Client: The target is a resolvase/invertase-type recombinase catalytic domain-containing protein from Labedella.

Target sequence: MAIMGYARAVGRGDALEKQIAALEAAGIDDLFVDKLGAGREGFPALTECLTSLDAGDVLTVTDIESLPRGVPALVGVIRQVRARGAHFRELSGRYDTTTARGAAFFQWIDALEQRLE

Starting minibinder: GNYRTIIEIRVNGKRYRFVIDEEPDEYDYDFLRRYLRALRRSPDSDVRVEGPNGEKLEESFRELLAV

This is the structural model for those sequences.
Amino acid sequence: MAIMGYARAVGRGDALEKQIAALEAAGIDDLFVDKLGAGREGFPALTECLTSLDAGDVLTVTDIESLPRGVPALVGVIRQVRARGAHFRELSGRYDTTTARGAAFFQWIDALEQRLE
Amino acid sequence: GNYRTIIEIRVNGKRYRFVIDEEPDEYDYDFLRRYLRALRRSPDSDVRVEGPNGEKLEESFRELLAV
Repeated sequence: MAIMGYARAVGRGDALEKQIAALEAAGIDDLFVDKLGAGREGFPALTECLTSLDAGDVLTVTDIESLPRGVPALVGVIRQVRARGAHFRELSGRYDTTTARGAAFFQWIDALEQRLE
Repeated sequence: GNYRTIIEIRVNGKRYRFVIDEEPDEYDYDFLRRYLRALRRSPDSDVRVEGPNGEKLEESFRELLAV
């Protein structure tokens, strides 16, 4: 079981520094970071993180807004996490699929995905 | 141009992957240098850098981790 930290720059690098510090304090094993220019598409470090997930691993972010914005893109990321048998955790405390109560987040994502069809 | 820079570092049993998909500036490299300097050093660390000036960056980061 690996704790996989993901951070994404949304402005100055000091905002990225704060994300990384919080992830390290949470005890991550690996760190994946995207710093993307304006108008760039894709999330190459996130993609590598997702393809590296094994069952029982935990994708960890400081805030879910570090993930791609927009419902279809976010749903795609979370479905990929679930399909690999992994978990998702937000350090702010809103989402944590490693807990019995938090696992309902996957069910919510399934319901949302069905509406997109 | 193609400005994507990929930095992979393995140190202290941890894996780090940074992707900078824009033209890197001195703040990006200064941040990475500070971050790497704060990590516990390991004689078995490994650094790989892909992208513009990758060889120079790779050498610089290896020097930070080598001691």

Consultant: All structures and effects on binding here are computed estimates, untested by experiment.

Client: In the first trial, in which direction does R17->L, on the binder's second strand, push binding?

Consultant: Sharply upward, by prediction, so this variant becomes the parent. Like the arginine, the leucine makes backbone hydrogen bonds to target L31 and V33 and lies against F32 and E48, but it also reaches A45. Binder R15 now packs against E48 too. A compact hydrophobic side chain probably suits the patch around F32 and A45 better than a long, charged one.

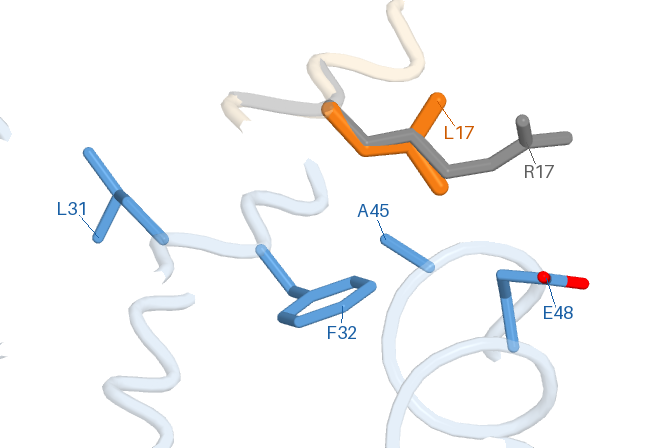
R17->L beside target L31, F32, A45 and E48, with the old side chain gray, the new one orange and target residues blue. The close-ups each come from a single predicted structure, whose polar contacts are dashed; only those that persist from model to model count as bonds in the text.

Client: Does K14->M, on the same strand, help or hurt?

Consultant: It is predicted to hurt badly, and the parent stays. Methionine touches target D29 just as lysine does, so the contacts say little. The lost positive charge may matter, since target D29 and D30 are both acidic.

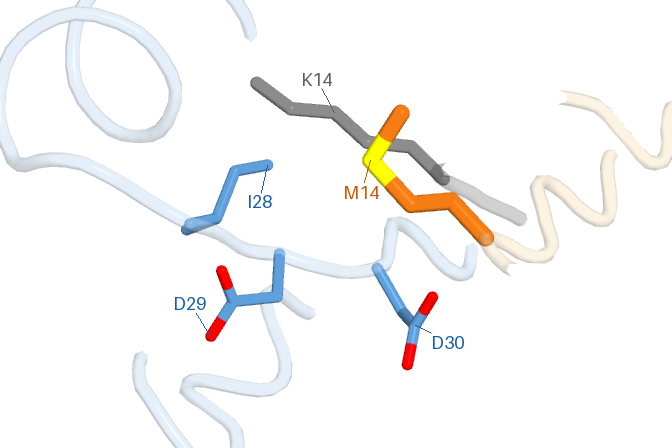
K14->M with target I28, D29 and D30.

Client: Does the binder's I20->D variant bind more tightly than the parent?

Consultant: No, predicted binding is weaker, so it is dropped. The isoleucine only grazes target K35, whereas aspartate forms a salt bridge with it. However, binder D21 loses its backbone hydrogen bond to target G37, and binder F18 and Y27 lose packing. Aspartate is a poor strand former and may unsettle the pairing between the proteins.

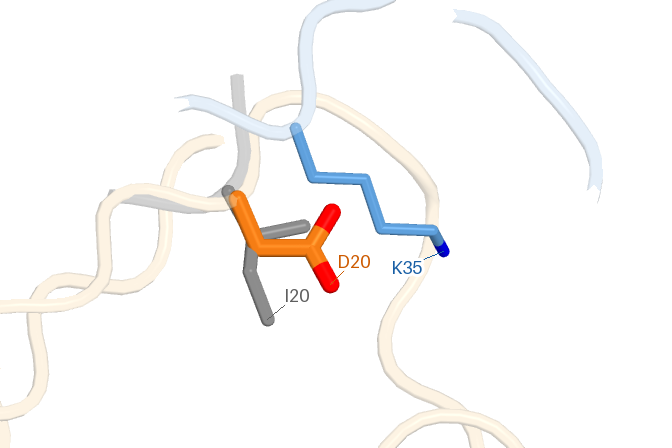
Binder I20->D next to target K35.

Client: If Y35->D were made in the binder's helix, would binding suffer?

Consultant: Yes, it is expected to suffer, and we keep the tyrosine. Its ring rests on target I20, E24 and L31, and its hydroxyl hydrogen bonds to E24. Aspartate gives all that up and puts a negative charge near E24, where repulsion likely adds to the cost.

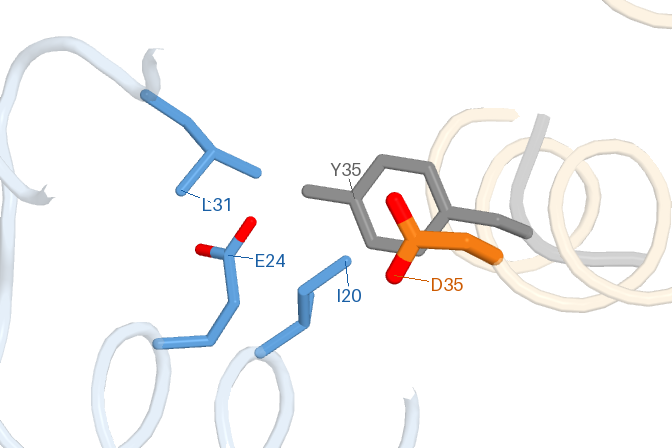
Y35->D with target I20, E24 and L31.

Client: My colleague thinks the D28->Y variant, also in the helix, binds more poorly than the parent. Is that true?

Consultant: The predictions side with your colleague, so D28 stays. The aspartate forms a salt bridge with target K35. Tyrosine still touches K35 and adds L16, but cannot pair with the charge, and binder F18 slips off target L31. The extra packing apparently does not repay those losses.

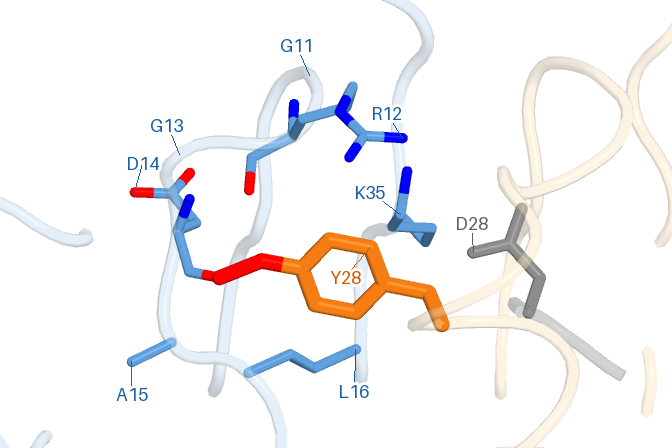
D28->Y with target L16, K35 and the stretch from G11 to A15.

Client: Which way does F18->W, in the second strand, move binding?

Consultant: Nowhere much in the model, and the parent is unchanged. Phenylalanine sits on target L31 and V33; tryptophan keeps V33 and trades L31 for target I20. This looks like an even exchange of hydrophobic contacts.

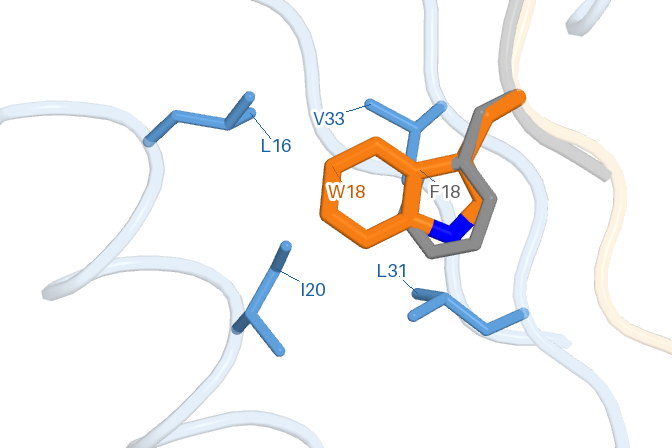
F18->W among target L16, I20, L31 and V33.

Client: Does E22->R, in the loop after that strand, help or hurt?

Consultant: It helps, according to the prediction, and is carried forward with L17. The glutamate has a salt bridge with target K35 and touches G37. Arginine forfeits the bridge but lies along both L36 and G37, while binder I20 settles against K35. That packing may explain the gain, though binder Y27 and D28 lose some contacts, so the cause is uncertain.

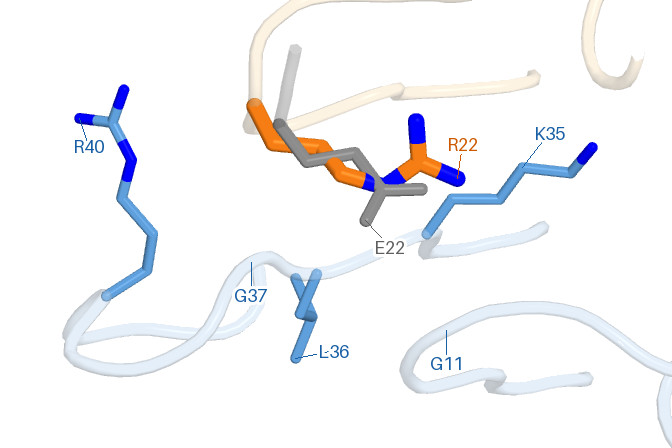
E22->R near target K35, L36, G37 and R40.

Client: With Y27->D in the helix, does the binder hold the target more tightly than this new parent?

Consultant: No, modelled binding is weaker, so Y27 remains. The tyrosine packs against target R12 and hydrogen bonds to the backbone of G13. Aspartate replaces this with a salt bridge to R12, while binder I20 leaves target K35 and binder D21 loses a backbone hydrogen bond with target R40. The charge pair seems a poor substitute for the ring's fit.

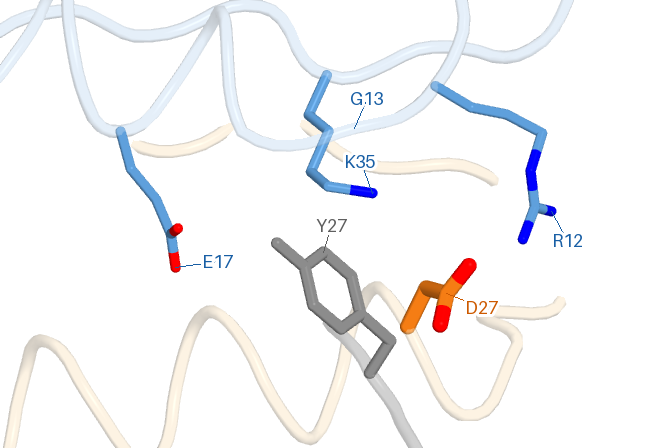
Y27->D with target R12, G13, E17 and K35.

Client: Would binding suffer from R15->N, in the second strand?

Consultant: Yes, the prediction is that it would, and the mutation is set aside. Arginine stretches across target D30 and F32 to form a salt bridge with E48 and a hydrogen bond with S52. Asparagine keeps the backbone bonds and adds a hydrogen bond to D30, but loses F32, E48 and S52. Both length and charge probably count here.

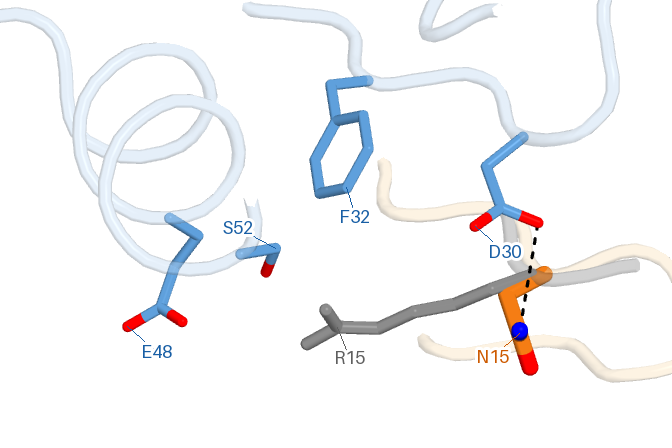
R15->N with target D30, F32, E48 and S52.

Client: Is my colleague right that F31->Y, in the helix, leaves the binder weaker than the parent?

Consultant: No, computed binding is comparable, and we stay with F31. Either ring lies against target E17 and I20, and the added hydroxyl finds no steady partner on the target.

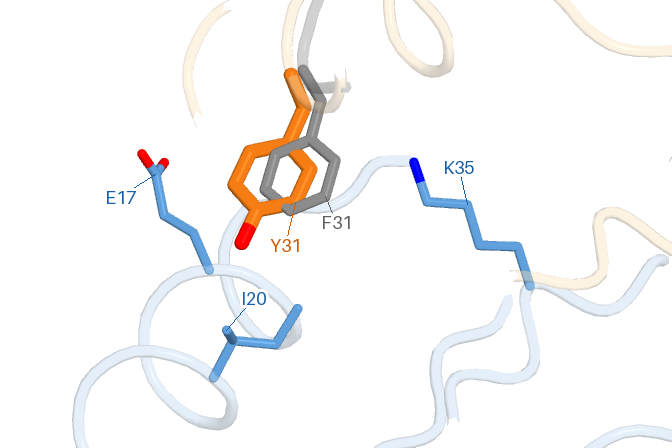
F31->Y with target E17, I20 and K35.

Client: And in which direction does F31->M push binding?

Consultant: Downward in the predictions, so it is not kept. Methionine touches target L16 instead of E17 and I20, and the binder's own I20 loses contact with target K35. Since tyrosine is tolerated, the site seems to favor a flat aromatic ring over a flexible hydrophobic chain.

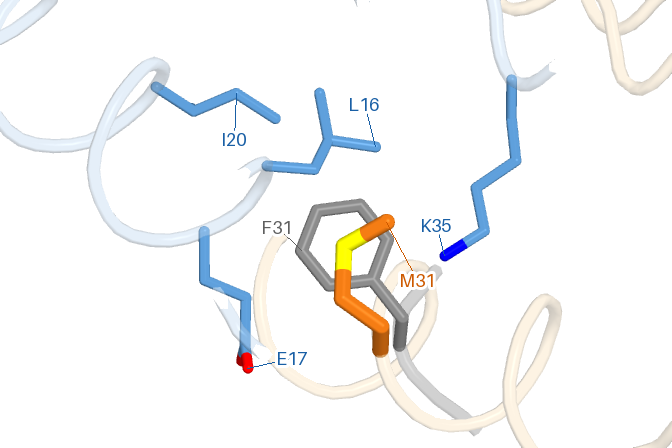
F31->M with target L16, E17, I20 and K35.

Client: Back on the second strand, does K14->L help or hurt?

Consultant: It is expected to hurt a great deal, and the lysine stays. Leucine still touches target D29, though neighboring binder R15 stops packing against D30. As with methionine, an uncharged side chain beside these acids fares poorly, which again suggests a role for charge.

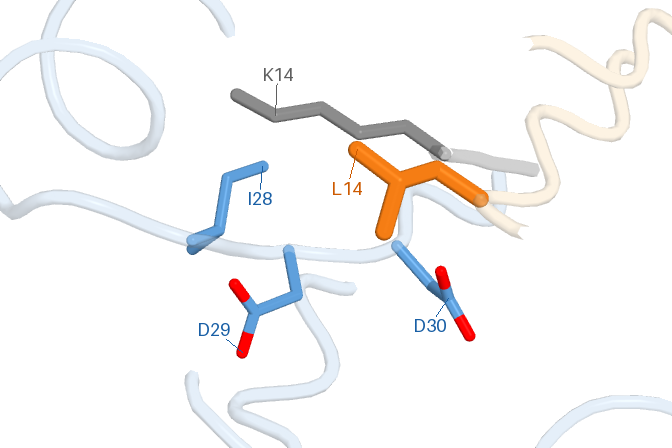
K14->L beside target I28, D29 and D30.

Client: Does L17->R, restoring the original residue, give tighter binding than the parent?

Consultant: No, it is predicted to be weaker, so L17 is retained. Arginine preserves the backbone bonds and the contacts with target F32 and E48, but loses A45, and binder Y35 comes away from target L31. This supports the idea that leucine fills the patch better, now with R22 present as well.

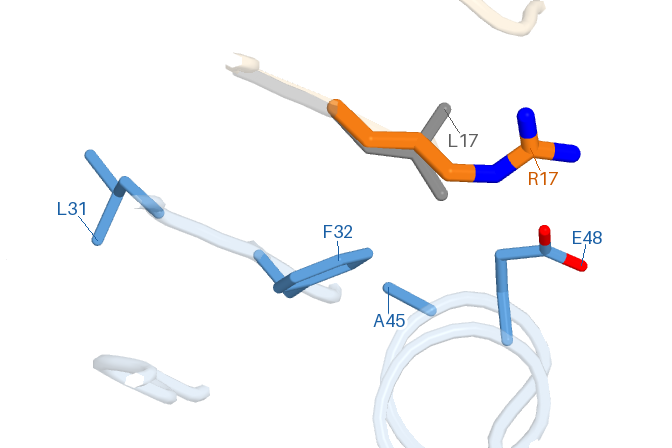
L17->R with target L31, F32, A45 and E48.

Client: If E8->D were made in the binder's first strand, would binding suffer?

Consultant: No, predicted binding actually improves, and this becomes the parent, with D8 joining L17 and R22. Neither acid has a lasting contact with the target, and the only interface change is that binder R15 loses its hydrogen bond to target S52. The contacts do not explain the gain.

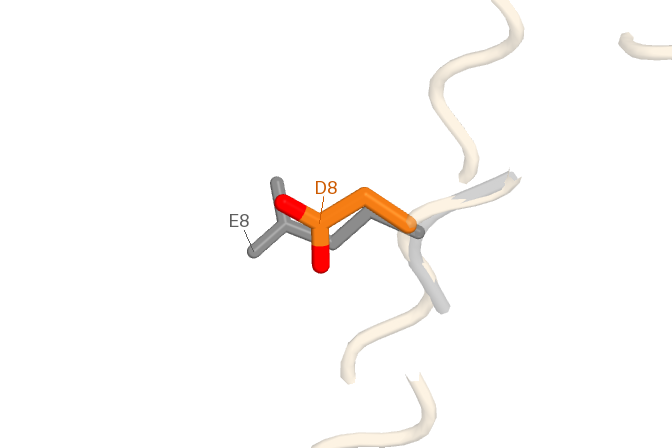
E8->D, with no target residue close enough to be drawn.

Client: My colleague expects R15->V to bind more poorly than that parent. Is that so?

Consultant: Yes, far more poorly in the model, so R15 stays. Valine maintains the backbone bonds to target D30 and L31 but loses the packing on F32 and the salt bridge with E48. Valine generally suits strands, yet like asparagine it is short and neutral, which points to arginine's reach and charge.

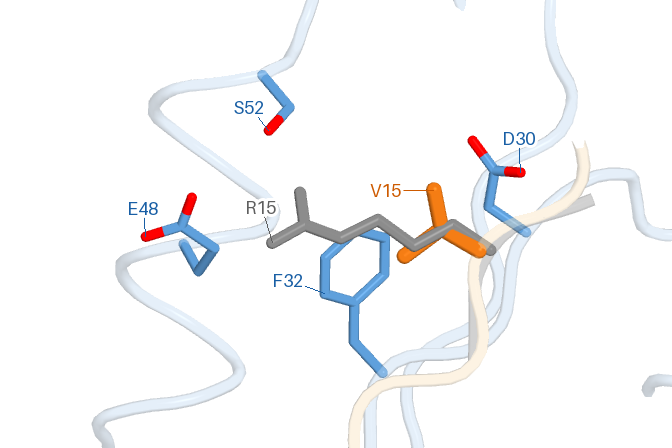
R15->V with target D30, F32, E48 and S52.

Client: Where does K14->W take binding?

Consultant: Steeply downward, by prediction, and it is discarded. Tryptophan still touches target D29, but binder R15 and Y16 lose their packing against target D30 and L31. Its bulk may disturb the strand, though what it shares with methionine and leucine is the missing positive charge.

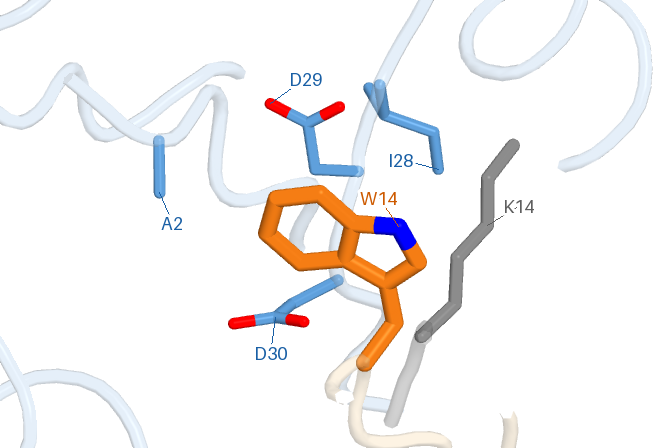
K14->W with target A2, I28, D29 and D30.

Client: Does F18->M help or hurt?

Consultant: It hurts predicted binding, so the parent stands. Methionine keeps target V33 but shifts from L31 toward K35, and binder Y35 also loses L31. Tryptophan gives up L31 without a clear penalty, so the likelier need is a broad ring over this hydrophobic surface.

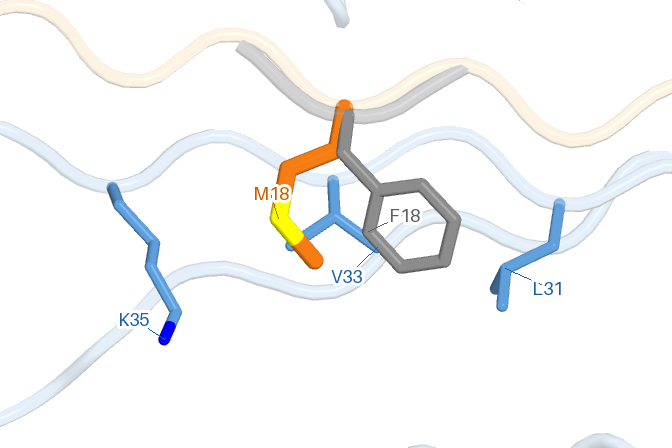
F18->M with target L31, V33 and K35.

Client: Does the Y35->F variant bind more tightly than the parent?

Consultant: No, computed binding is essentially unchanged, and Y35 is kept. Phenylalanine lacks the hydrogen bond to target E24 and only brushes target I20 and L31. Meanwhile binder K14 gains a salt bridge with E24, and binder D21 loses its bridge with target R40. These shifts may cancel out. The hydroxyl seems dispensable, so aspartate's earlier penalty more likely reflects its charge or the missing ring.

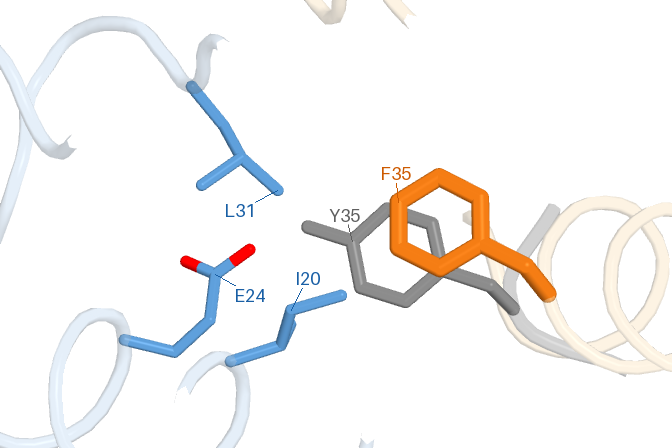
Y35->F with target I20, E24 and L31.

Client: Would binding suffer with I20->Y in the binder?

Consultant: No, it is expected to hold steady, and the parent is unchanged. Tyrosine lies against target K35 as isoleucine does. Binder D25 gains a salt bridge with K35, while binder D21 and R22 lose contacts with target G37 and L36, respectively. The aspartate variant also loses that G37 bond, so that loss alone may not explain its penalty; an uncharged, strand-friendly residue seems preferred.

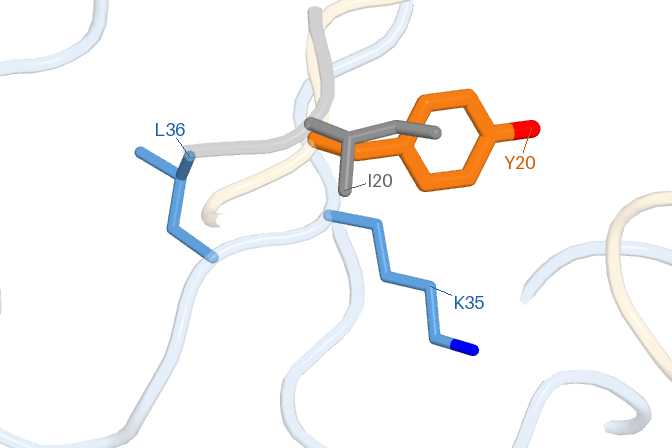
Binder I20->Y with target K35 and L36.

Client: Which design comes out best overall?

Consultant: The one carrying R17->L, E22->R and E8->D, which is predicted to bind far better than the starting design.

Its sequence is: GNYRTIIDIRVNGKRYLFVIDREPDEYDYDFLRRYLRALRRSPDSDVRVEGPNGEKLEESFRELLAV

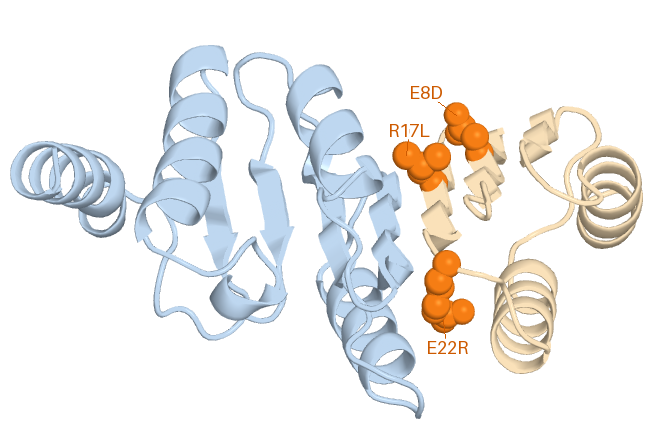
The whole final complex, with the target pale blue, the binder pale orange and the side chains that differ from the start as orange spheres.

Client: What does this target want from a binder?

Consultant: The predictions favor a strand that pairs with the target's own, with binder positions 15, 17, 19 and 21 making backbone hydrogen bonds along target D30 to G37. On that strand, they favor lysine at 14 beside the target's acids, arginine at 15 to reach target F32 and E48, and leucine at 17 against target F32 and A45. Position 18 does best with an aromatic ring, and 20 accepts isoleucine or tyrosine. Arginine is preferred to glutamate at 22, as is aspartate to glutamate at 8, the latter for no evident reason.

In the binder's helix, the models favor aromatic rings at 31 and 35 near target I20, tyrosine at 27, and aspartate at 28 to pair with target K35. They argue against hydrophobic replacements at 14, short neutral residues at 15, methionine at 18 or 31, and aspartate at 20, 27 or 35. A new salt bridge alone is no assurance of better predicted binding, particularly when packing is lost to make it.